The target was the RGS domain of bovine Regulator of G-protein signaling 4: SLENLISHECGLAAFKAFLKSEYSEENIDFWISCEEYKKIKSPSKLSPKAKKIYNEFISVQATKEVNLDSCTREETSRNMLEPTITCFDEAQRKIFNLMEKDSYRRFLKSRFYLDLV

The starting design was a 93-residue minibinder: MKLKKTFLKEFTGEANGNKSTAYLYLEEYIADEDDEDDEDVYFLTMVLEYKDKNGEDRAMMLVLEQEEKPTEKDIEDFFELAKKEFNKFLRSQ

Structure prediction before any mutation:
Amino acid sequence: SLENLISHECGLAAFKAFLKSEYSEENIDFWISCEEYKKIKSPSKLSPKAKKIYNEFISVQATKEVNLDSCTREETSRNMLEPTITCFDEAQRKIFNLMEKDSYRRFLKSRFYLDLV
Amino acid sequence: MKLKKTFLKEFTGEANGNKSTAYLYLEEYIADEDDEDDEDVYFLTMVLEYKDKNGEDRAMMLVLEQEEKPTEKDIEDFFELAKKEFNKFLRSQ
Repeated sequence: SLENLISHECGLAAFKAFLKSEYSEENIDFWISCEEYKKIKSPSKLSPKAKKIYNEFISVQATKEVNLDSCTREETSRNMLEPTITCFDEAQRKIFNLMEKDSYRRFLKSRFYLDLV
Repeated sequence: MKLKKTFLKEFTGEANGNKSTAYLYLEEYIADEDDEDDEDVYFLTMVLEYKDKNGEDRAMMLVLEQEEKPTEKDIEDFFELAKKEFNKFLRSQ
């Protein structure tokens, strides 16, 4: 499964390389950033990190904008007022599902996966 | 980290027959002196407060990261961009 693949460092690296070759690495980069965000232990560092992620991946000005529906965008935008450890969870889940539906099957047929096994 | 939040400007628009106000801030997150791995981070943030179609209070934010404390030109440029985006958003409500 995609979950199992990206839980391993080598699997994640291979999948990211595949997405880079397809010019769609923003999705896995966002997912990784959200995982790192959830590991933050210092409350004073949550807000600035959340705003960095929002600015990079979600804002209308984002350089690596991920494809989210309008409801999820609005909810995430509201969460930026006072970010919590869970503020990206819904967006992260939707981007994971997008990668699973769209990119994962092609990855399994790619040399990136075949070279891994 | 320590936060210093400075109000800079505001702008007023309309949504669903009600006034909506957006507030522009400079947010400075200053690294602790003891933490060698942290750097100061600056954000320009604009917060729109509005009422949705159901009359419920809502807010949204636009954010721009700055590597250094922003200049007056940086602030004006972001303010104009954010006004444009918020007016577009308000018209879609």

The site on the target comprised two helical stretches, Ser44 to Asn55 and Glu74 to Leu81, and a loop bearing Ser59, Val60 and Gln61. It mixed positive side chains (Lys45, Lys51, Lys52, Arg78) with nonpolar surface (Pro48, Tyr54, Met80, Leu81), and the binder faced it with three strands, nearby loops and a helix. All structures and outcomes described here came from model predictions, not from experiments. Each variant was compared with its parent, the best design up to that point.

The first substitution, A59E, replaced an alanine in binder strand 4 that only grazed the target's Arg78 and Leu81. The variant was predicted to keep about the parent's affinity and was not carried forward. The glutamate also stayed at the fringe, near target Glu74, Arg78 and Leu81, which may explain why it mattered little here.

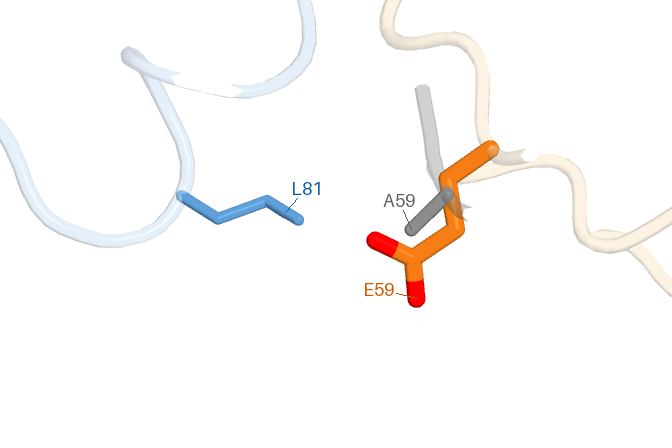
A59E beside target Leu81, with the old side chain gray, the new one orange and the target blue. Here and below, any dashes link polar atoms that lie close in one sampled model; only those that persist from model to model count as bonds in the text.

M61Q changed a strand 4 methionine that lay against target Lys51, Met80 and Leu81 and made backbone hydrogen bonds to Tyr54 and Ser77. Relative to the parent, predicted binding deteriorated sharply. Glutamine kept those bonds and added one to the backbone of target Met80, but no longer packed against Lys51 or Leu81. The extra polar bond apparently could not replace the nonpolar contact.

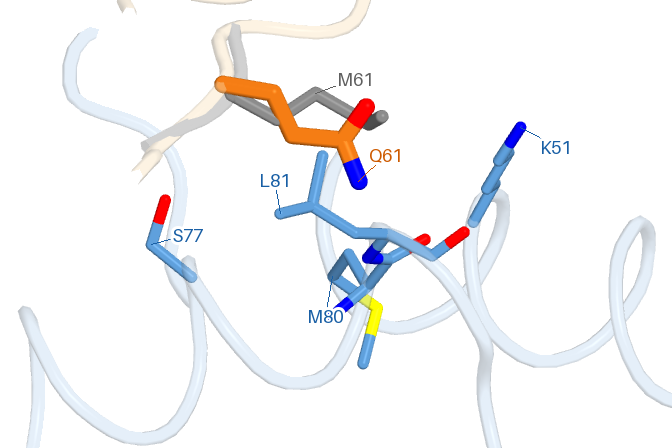
M61Q with target Lys51, Ser77, Met80 and Leu81.

Y29L replaced a strand 2 tyrosine that hydrogen-bonded to target Ser47 and Lys51 and rested against Ser47 and Pro48. With this substitution, modelled binding got much worse. The binder could not be placed reliably on the target, so its new contacts were unknown. Leucine lacks both the ring and the hydroxyl, and either loss could have mattered.

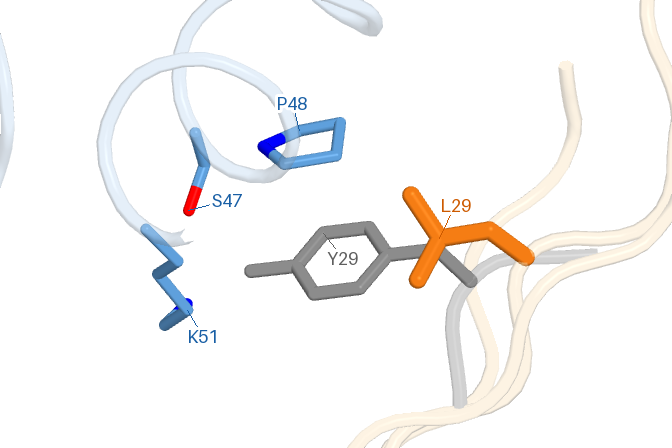
Y29L with target Ser47, Pro48 and Lys51.

The next variant combined Y29L and M61W, at the two positions just described, with E65Y. The binder's Glu65, in strand 4, had touched target Asn55 and formed a salt bridge with Lys52. Introducing all three greatly decreased predicted affinity. Leu29 reached only target Pro48, Trp61 covered the methionine's patch plus target Tyr54, and Tyr65 merely brushed target Asn55. The earlier result made Y29L a plausible cause, though the effects could not be separated.

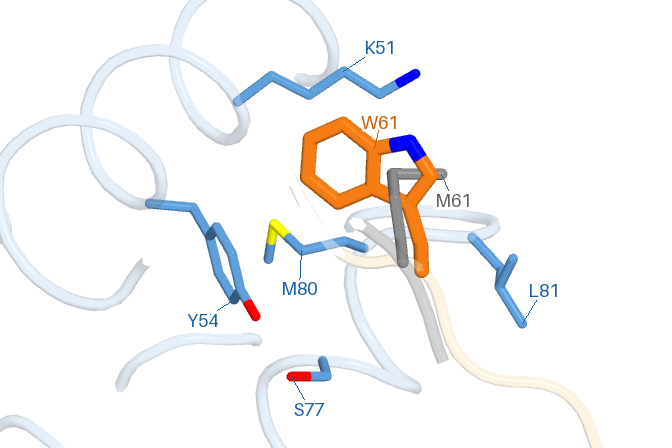
M61W with target Lys51, Tyr54, Ser77, Met80 and Leu81.

D35Q removed the charge from a binder loop residue that formed a salt bridge with target Lys45. In the predictions it came out about level with the parent, which was retained. Glutamine hardly reached the lysine, but the binder's Asp38 still paired with it, perhaps making the lost bridge dispensable.

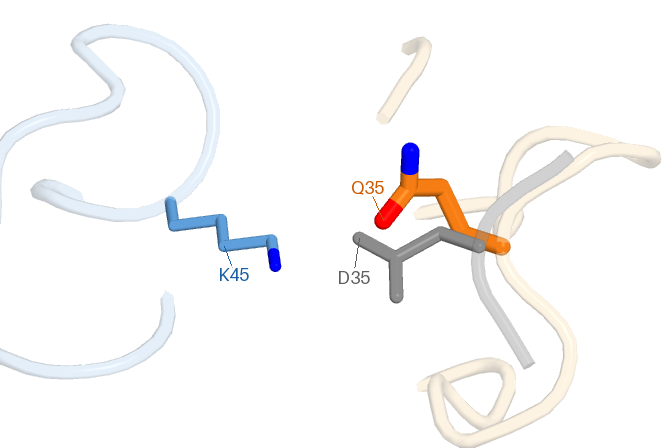
D35Q with target Lys45.

F43Y added a hydroxyl to a strand 3 ring nestled against target Pro48, Lys51 and Lys52. This variant was predicted to lose affinity. Tyrosine hydrogen-bonded to the target backbone at Pro48 and Lys52 but packed only against Lys51, and binder Val41 lost touch with target Lys52. Accommodating the hydroxyl probably disturbed a close nonpolar fit.

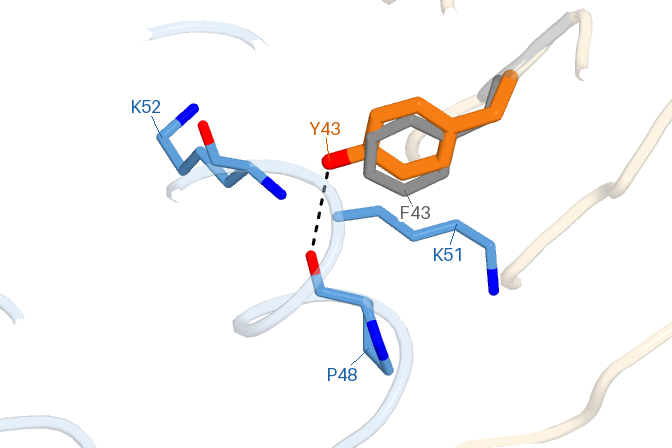
F43Y with target Pro48, Lys51 and Lys52.

F43Q exchanged the same ring for a flexible amide. Compared with the parent, computed binding weakened. Glutamine touched target Pro48 and Lys51 and bonded to the Pro48 backbone, but neither it nor binder Val41 packed against target Lys52. Both results suggested that this patch preferred a plain hydrophobic ring, which can lie along the hydrocarbon stems of lysines.

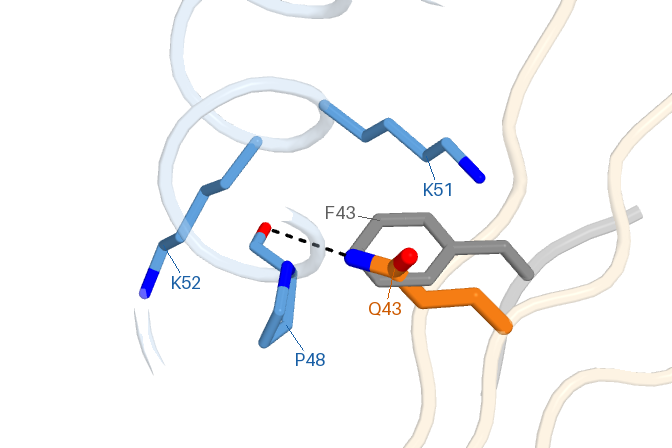
F43Q with target Pro48, Lys51 and Lys52.

Y29E, D35E and M60L together altered the tyrosine at target Ser47, Pro48 and Lys51, the aspartate paired with target Lys45, and a strand 4 methionine that skimmed target Ser77. For this combination, predicted binding got far worse. No dependable bound arrangement emerged. Loss of the binder's Tyr29 was again a reasonable suspect, although the other substitutions may have contributed.

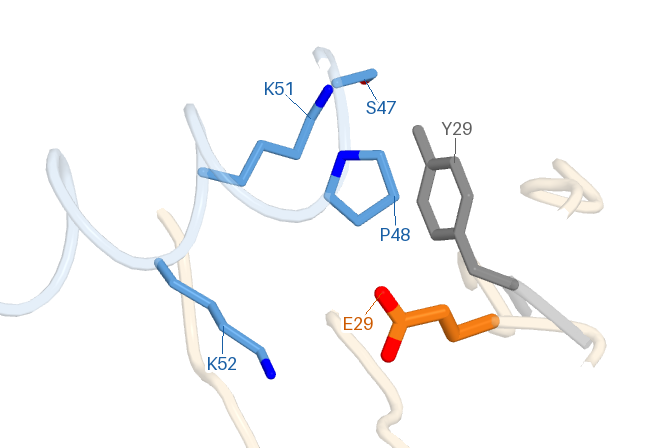
Y29E with target Ser47, Pro48, Lys51 and Lys52.

L90R changed a leucine in the binder's helix that had no lasting contact with the target. Introducing it increased predicted affinity, and this variant became the parent. Arginine made no lasting contact either. Elsewhere, binder Met60 settled against target Arg78, binder Leu64 met target Gln61, and binder Met61 formed a hydrogen bond between its backbone and that of target Ser77. The effect was presumably indirect, and the contacts did not reveal how it arose.

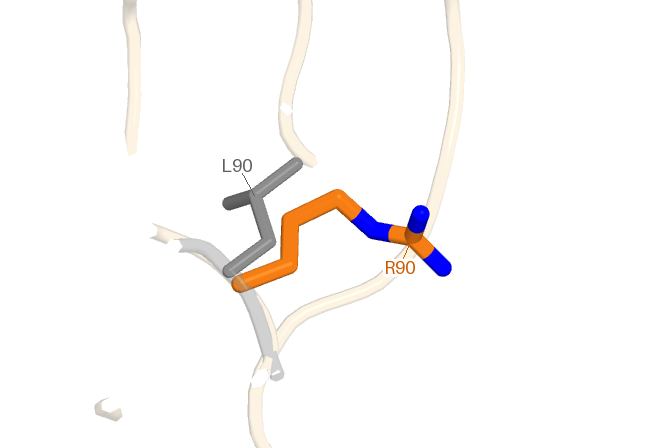
L90R, with no target residue near enough to be drawn.

A59E was then tried on the L90R parent, where the alanine still lay at the edge of target Arg78 and Leu81. It came out behind the parent in the predictions. Glutamate packed against target Leu81, but neighboring binder Met60 lost its packing against target Ser77 and Arg78. That trade may explain why a previously neutral substitution now carried a cost.

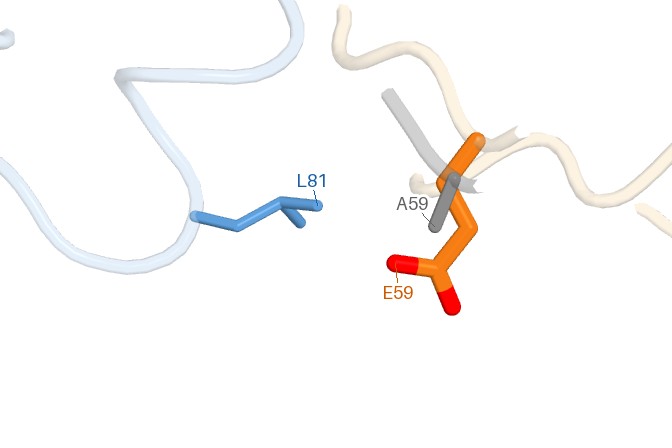
A59E with target Leu81.

A59D put a shorter acid in place of the same lightly engaged alanine. The variant was predicted to lose affinity. Aspartate likewise met target Leu81 while binder Met60 lost the same contacts, suggesting that in this parent either acid unsettled the adjoining stretch of strand.

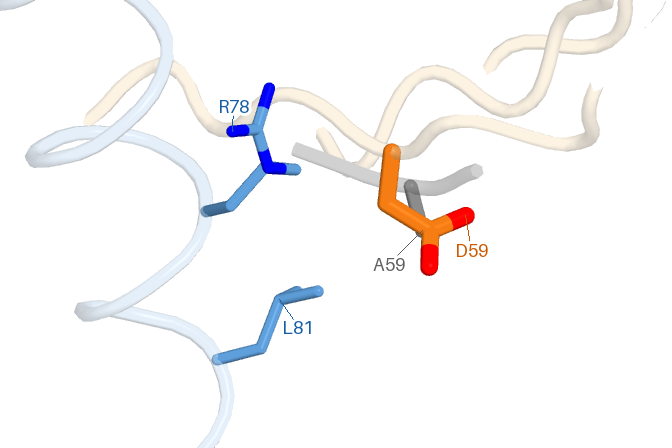
A59D with target Arg78 and Leu81.

M1T, Y50D and E85D came together. The binder's Met1 had made a backbone hydrogen bond to target Ser44, its strand 3 Tyr50 had grazed target Arg78, and its helical Glu85 had leaned on target Val60. Relative to the parent, modelled binding deteriorated. Thr1 only skimmed target Ser44 and Lys45, Asp50 found no consistent partner, and Asp85 hydrogen-bonded to target Gln61. Binder Tyr29 also lost its bond to target Lys51, and binder Asp38 its bridge to target Lys45. These losses may have mattered, but no single substitution could be blamed.

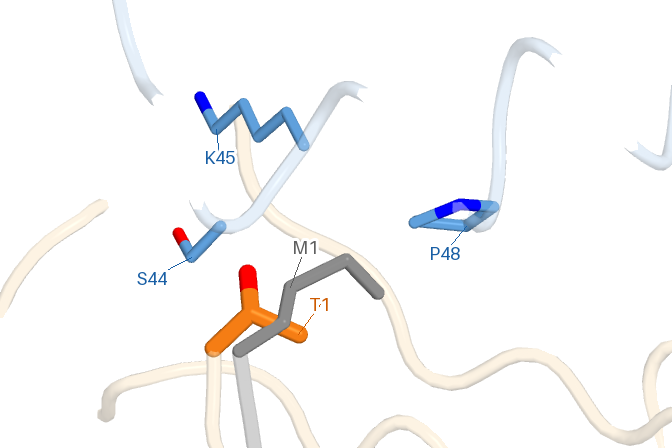
M1T with target Ser44, Lys45 and Pro48.

V63D replaced a strand 4 valine that sat against target Lys51 and Tyr54 and made a backbone hydrogen bond to Ser59. Here, predicted binding got much worse. Aspartate formed a salt bridge with target Lys51 but gave up Tyr54 and Ser59. Stripping water from a carboxylate is costly, and the new ion pair probably repaid neither that cost nor the lost packing.

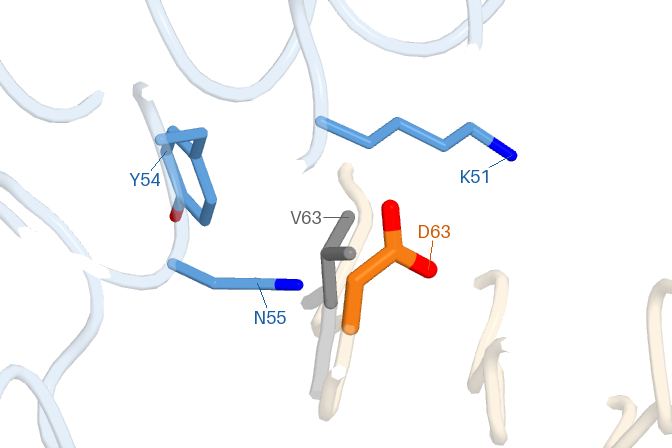
V63D with target Lys51, Tyr54 and Asn55.

M60Y changed the methionine that, in this parent, lay against target Ser77 and Arg78. Introducing it decreased computed affinity. Tyrosine made only glancing contact with target Tyr54, Val60 and Ser77, while binder Met61 lost its packing against target Lys51. The rigid ring seemingly fitted less well than the flexible chain.

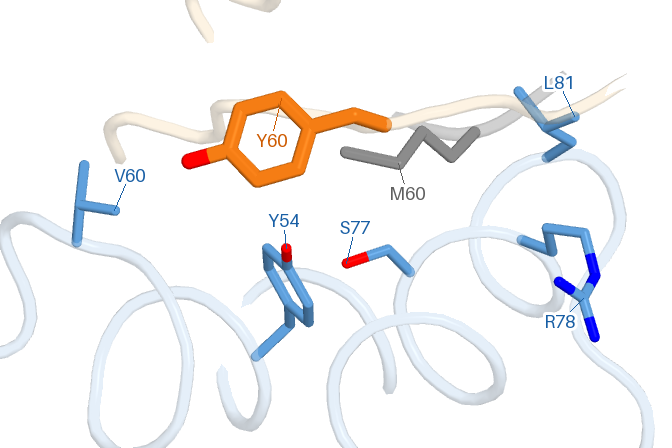
M60Y with target Tyr54, Val60, Ser77, Arg78 and Leu81.

E85W placed a large aromatic residue where the binder's helix touched target Val60. It was predicted to come out roughly level with the parent and was not kept. Tryptophan rested on the same valine and found no further partner, so its added surface apparently offered little.

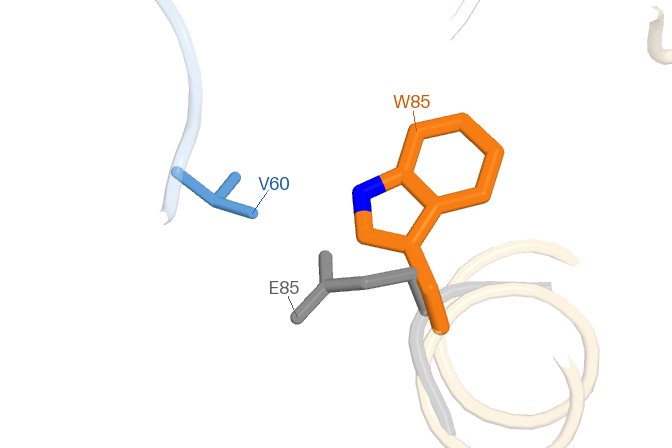
E85W with target Val60.

E65L replaced the glutamate that contacted target Lys52 and Asn55, with a salt bridge to the former and a backbone hydrogen bond to the latter. The variant was predicted to gain affinity and became the parent, carrying L90R with it. Leucine gave up those contacts and packed against target Gln61, while binder Tyr50 gained a hydrogen bond to target Glu74. That bond had also appeared in unimproved variants, so it was unlikely to explain the gain alone. Possibly the glutamate had cost more to desolvate than its salt bridge returned.

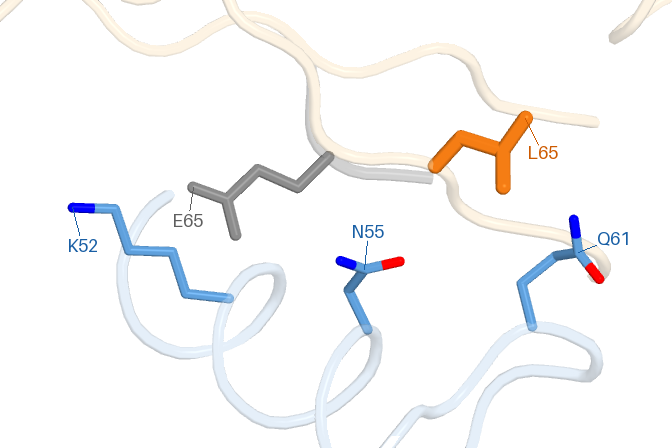
E65L with target Lys52, Asn55 and Gln61.

S20A, A59E and L65A were made together on this parent. The binder's Ser20, in strand 2, had no persistent target contact, its Ala59 grazed target Arg78 and Leu81, and its Leu65 touched target Gln61. Predicted binding improved, and all three were kept. Ala20 stayed clear of the target, Glu59 packed against target Leu81, and Ala65 only brushed target Asn55. Binder Arg58 no longer sat close to target Arg78, which may have eased repulsion, although binder Tyr50 lost a hydrogen bond to that same arginine. The gain could not be assigned to any one substitution.

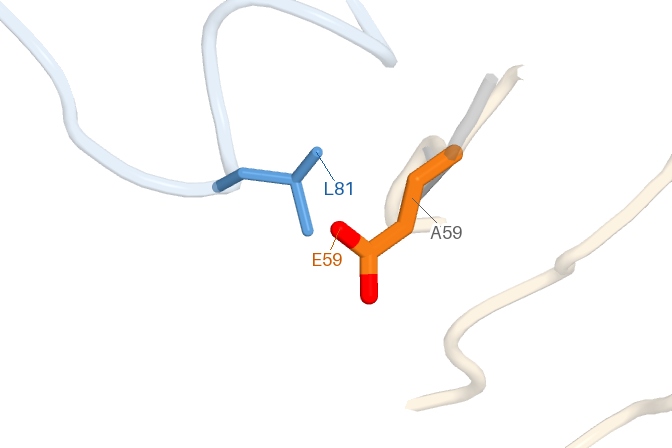
A59E with target Leu81.

That variant was the best overall. It carried S20A, A59E, E65A and L90R relative to the starting design and was predicted to bind far better, with a confidently modelled interface.

Its sequence was: MKLKKTFLKEFTGEANGNKATAYLYLEEYIADEDDEDDEDVYFLTMVLEYKDKNGEDREMMLVLAQEEKPTEKDIEDFFELAKKEFNKFRRSQ

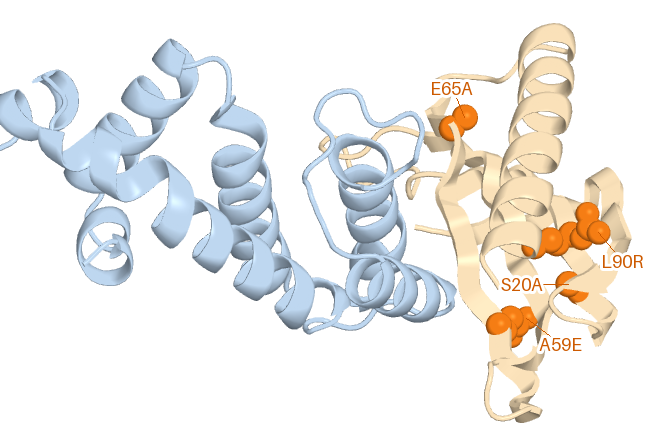
The whole final complex, with the target pale blue, the binder pale orange and the side chains that differ from the start as orange spheres.

For this target, the predictions favored a binder that kept a largely nonpolar core of contacts. Binder Tyr29 supplied a ring and hydroxyl for target Ser47, Pro48 and Lys51, and binder Phe43 a plain ring for target Pro48, Lys51 and Lys52. Along binder strand 4, flexible Met60 suited target Ser77 and Arg78, hydrophobic Met61 suited target Met80 and Leu81, and compact Val63 suited target Lys51 and Tyr54.

Around that core, the predictions favored arginine at binder position 90 and an uncharged aliphatic residue at 65, either leucine or, in combination, alanine. Binder positions 35 and 85 tolerated the single substitutions tried, while the outcome with an acid at 59 depended on the surrounding sequence. Above all, the predictions argued against trading core packing for polar bonds: new hydrogen bonds or a salt bridge at binder positions 43, 61 and 63 all came with weaker predicted binding, even on this lysine-rich surface.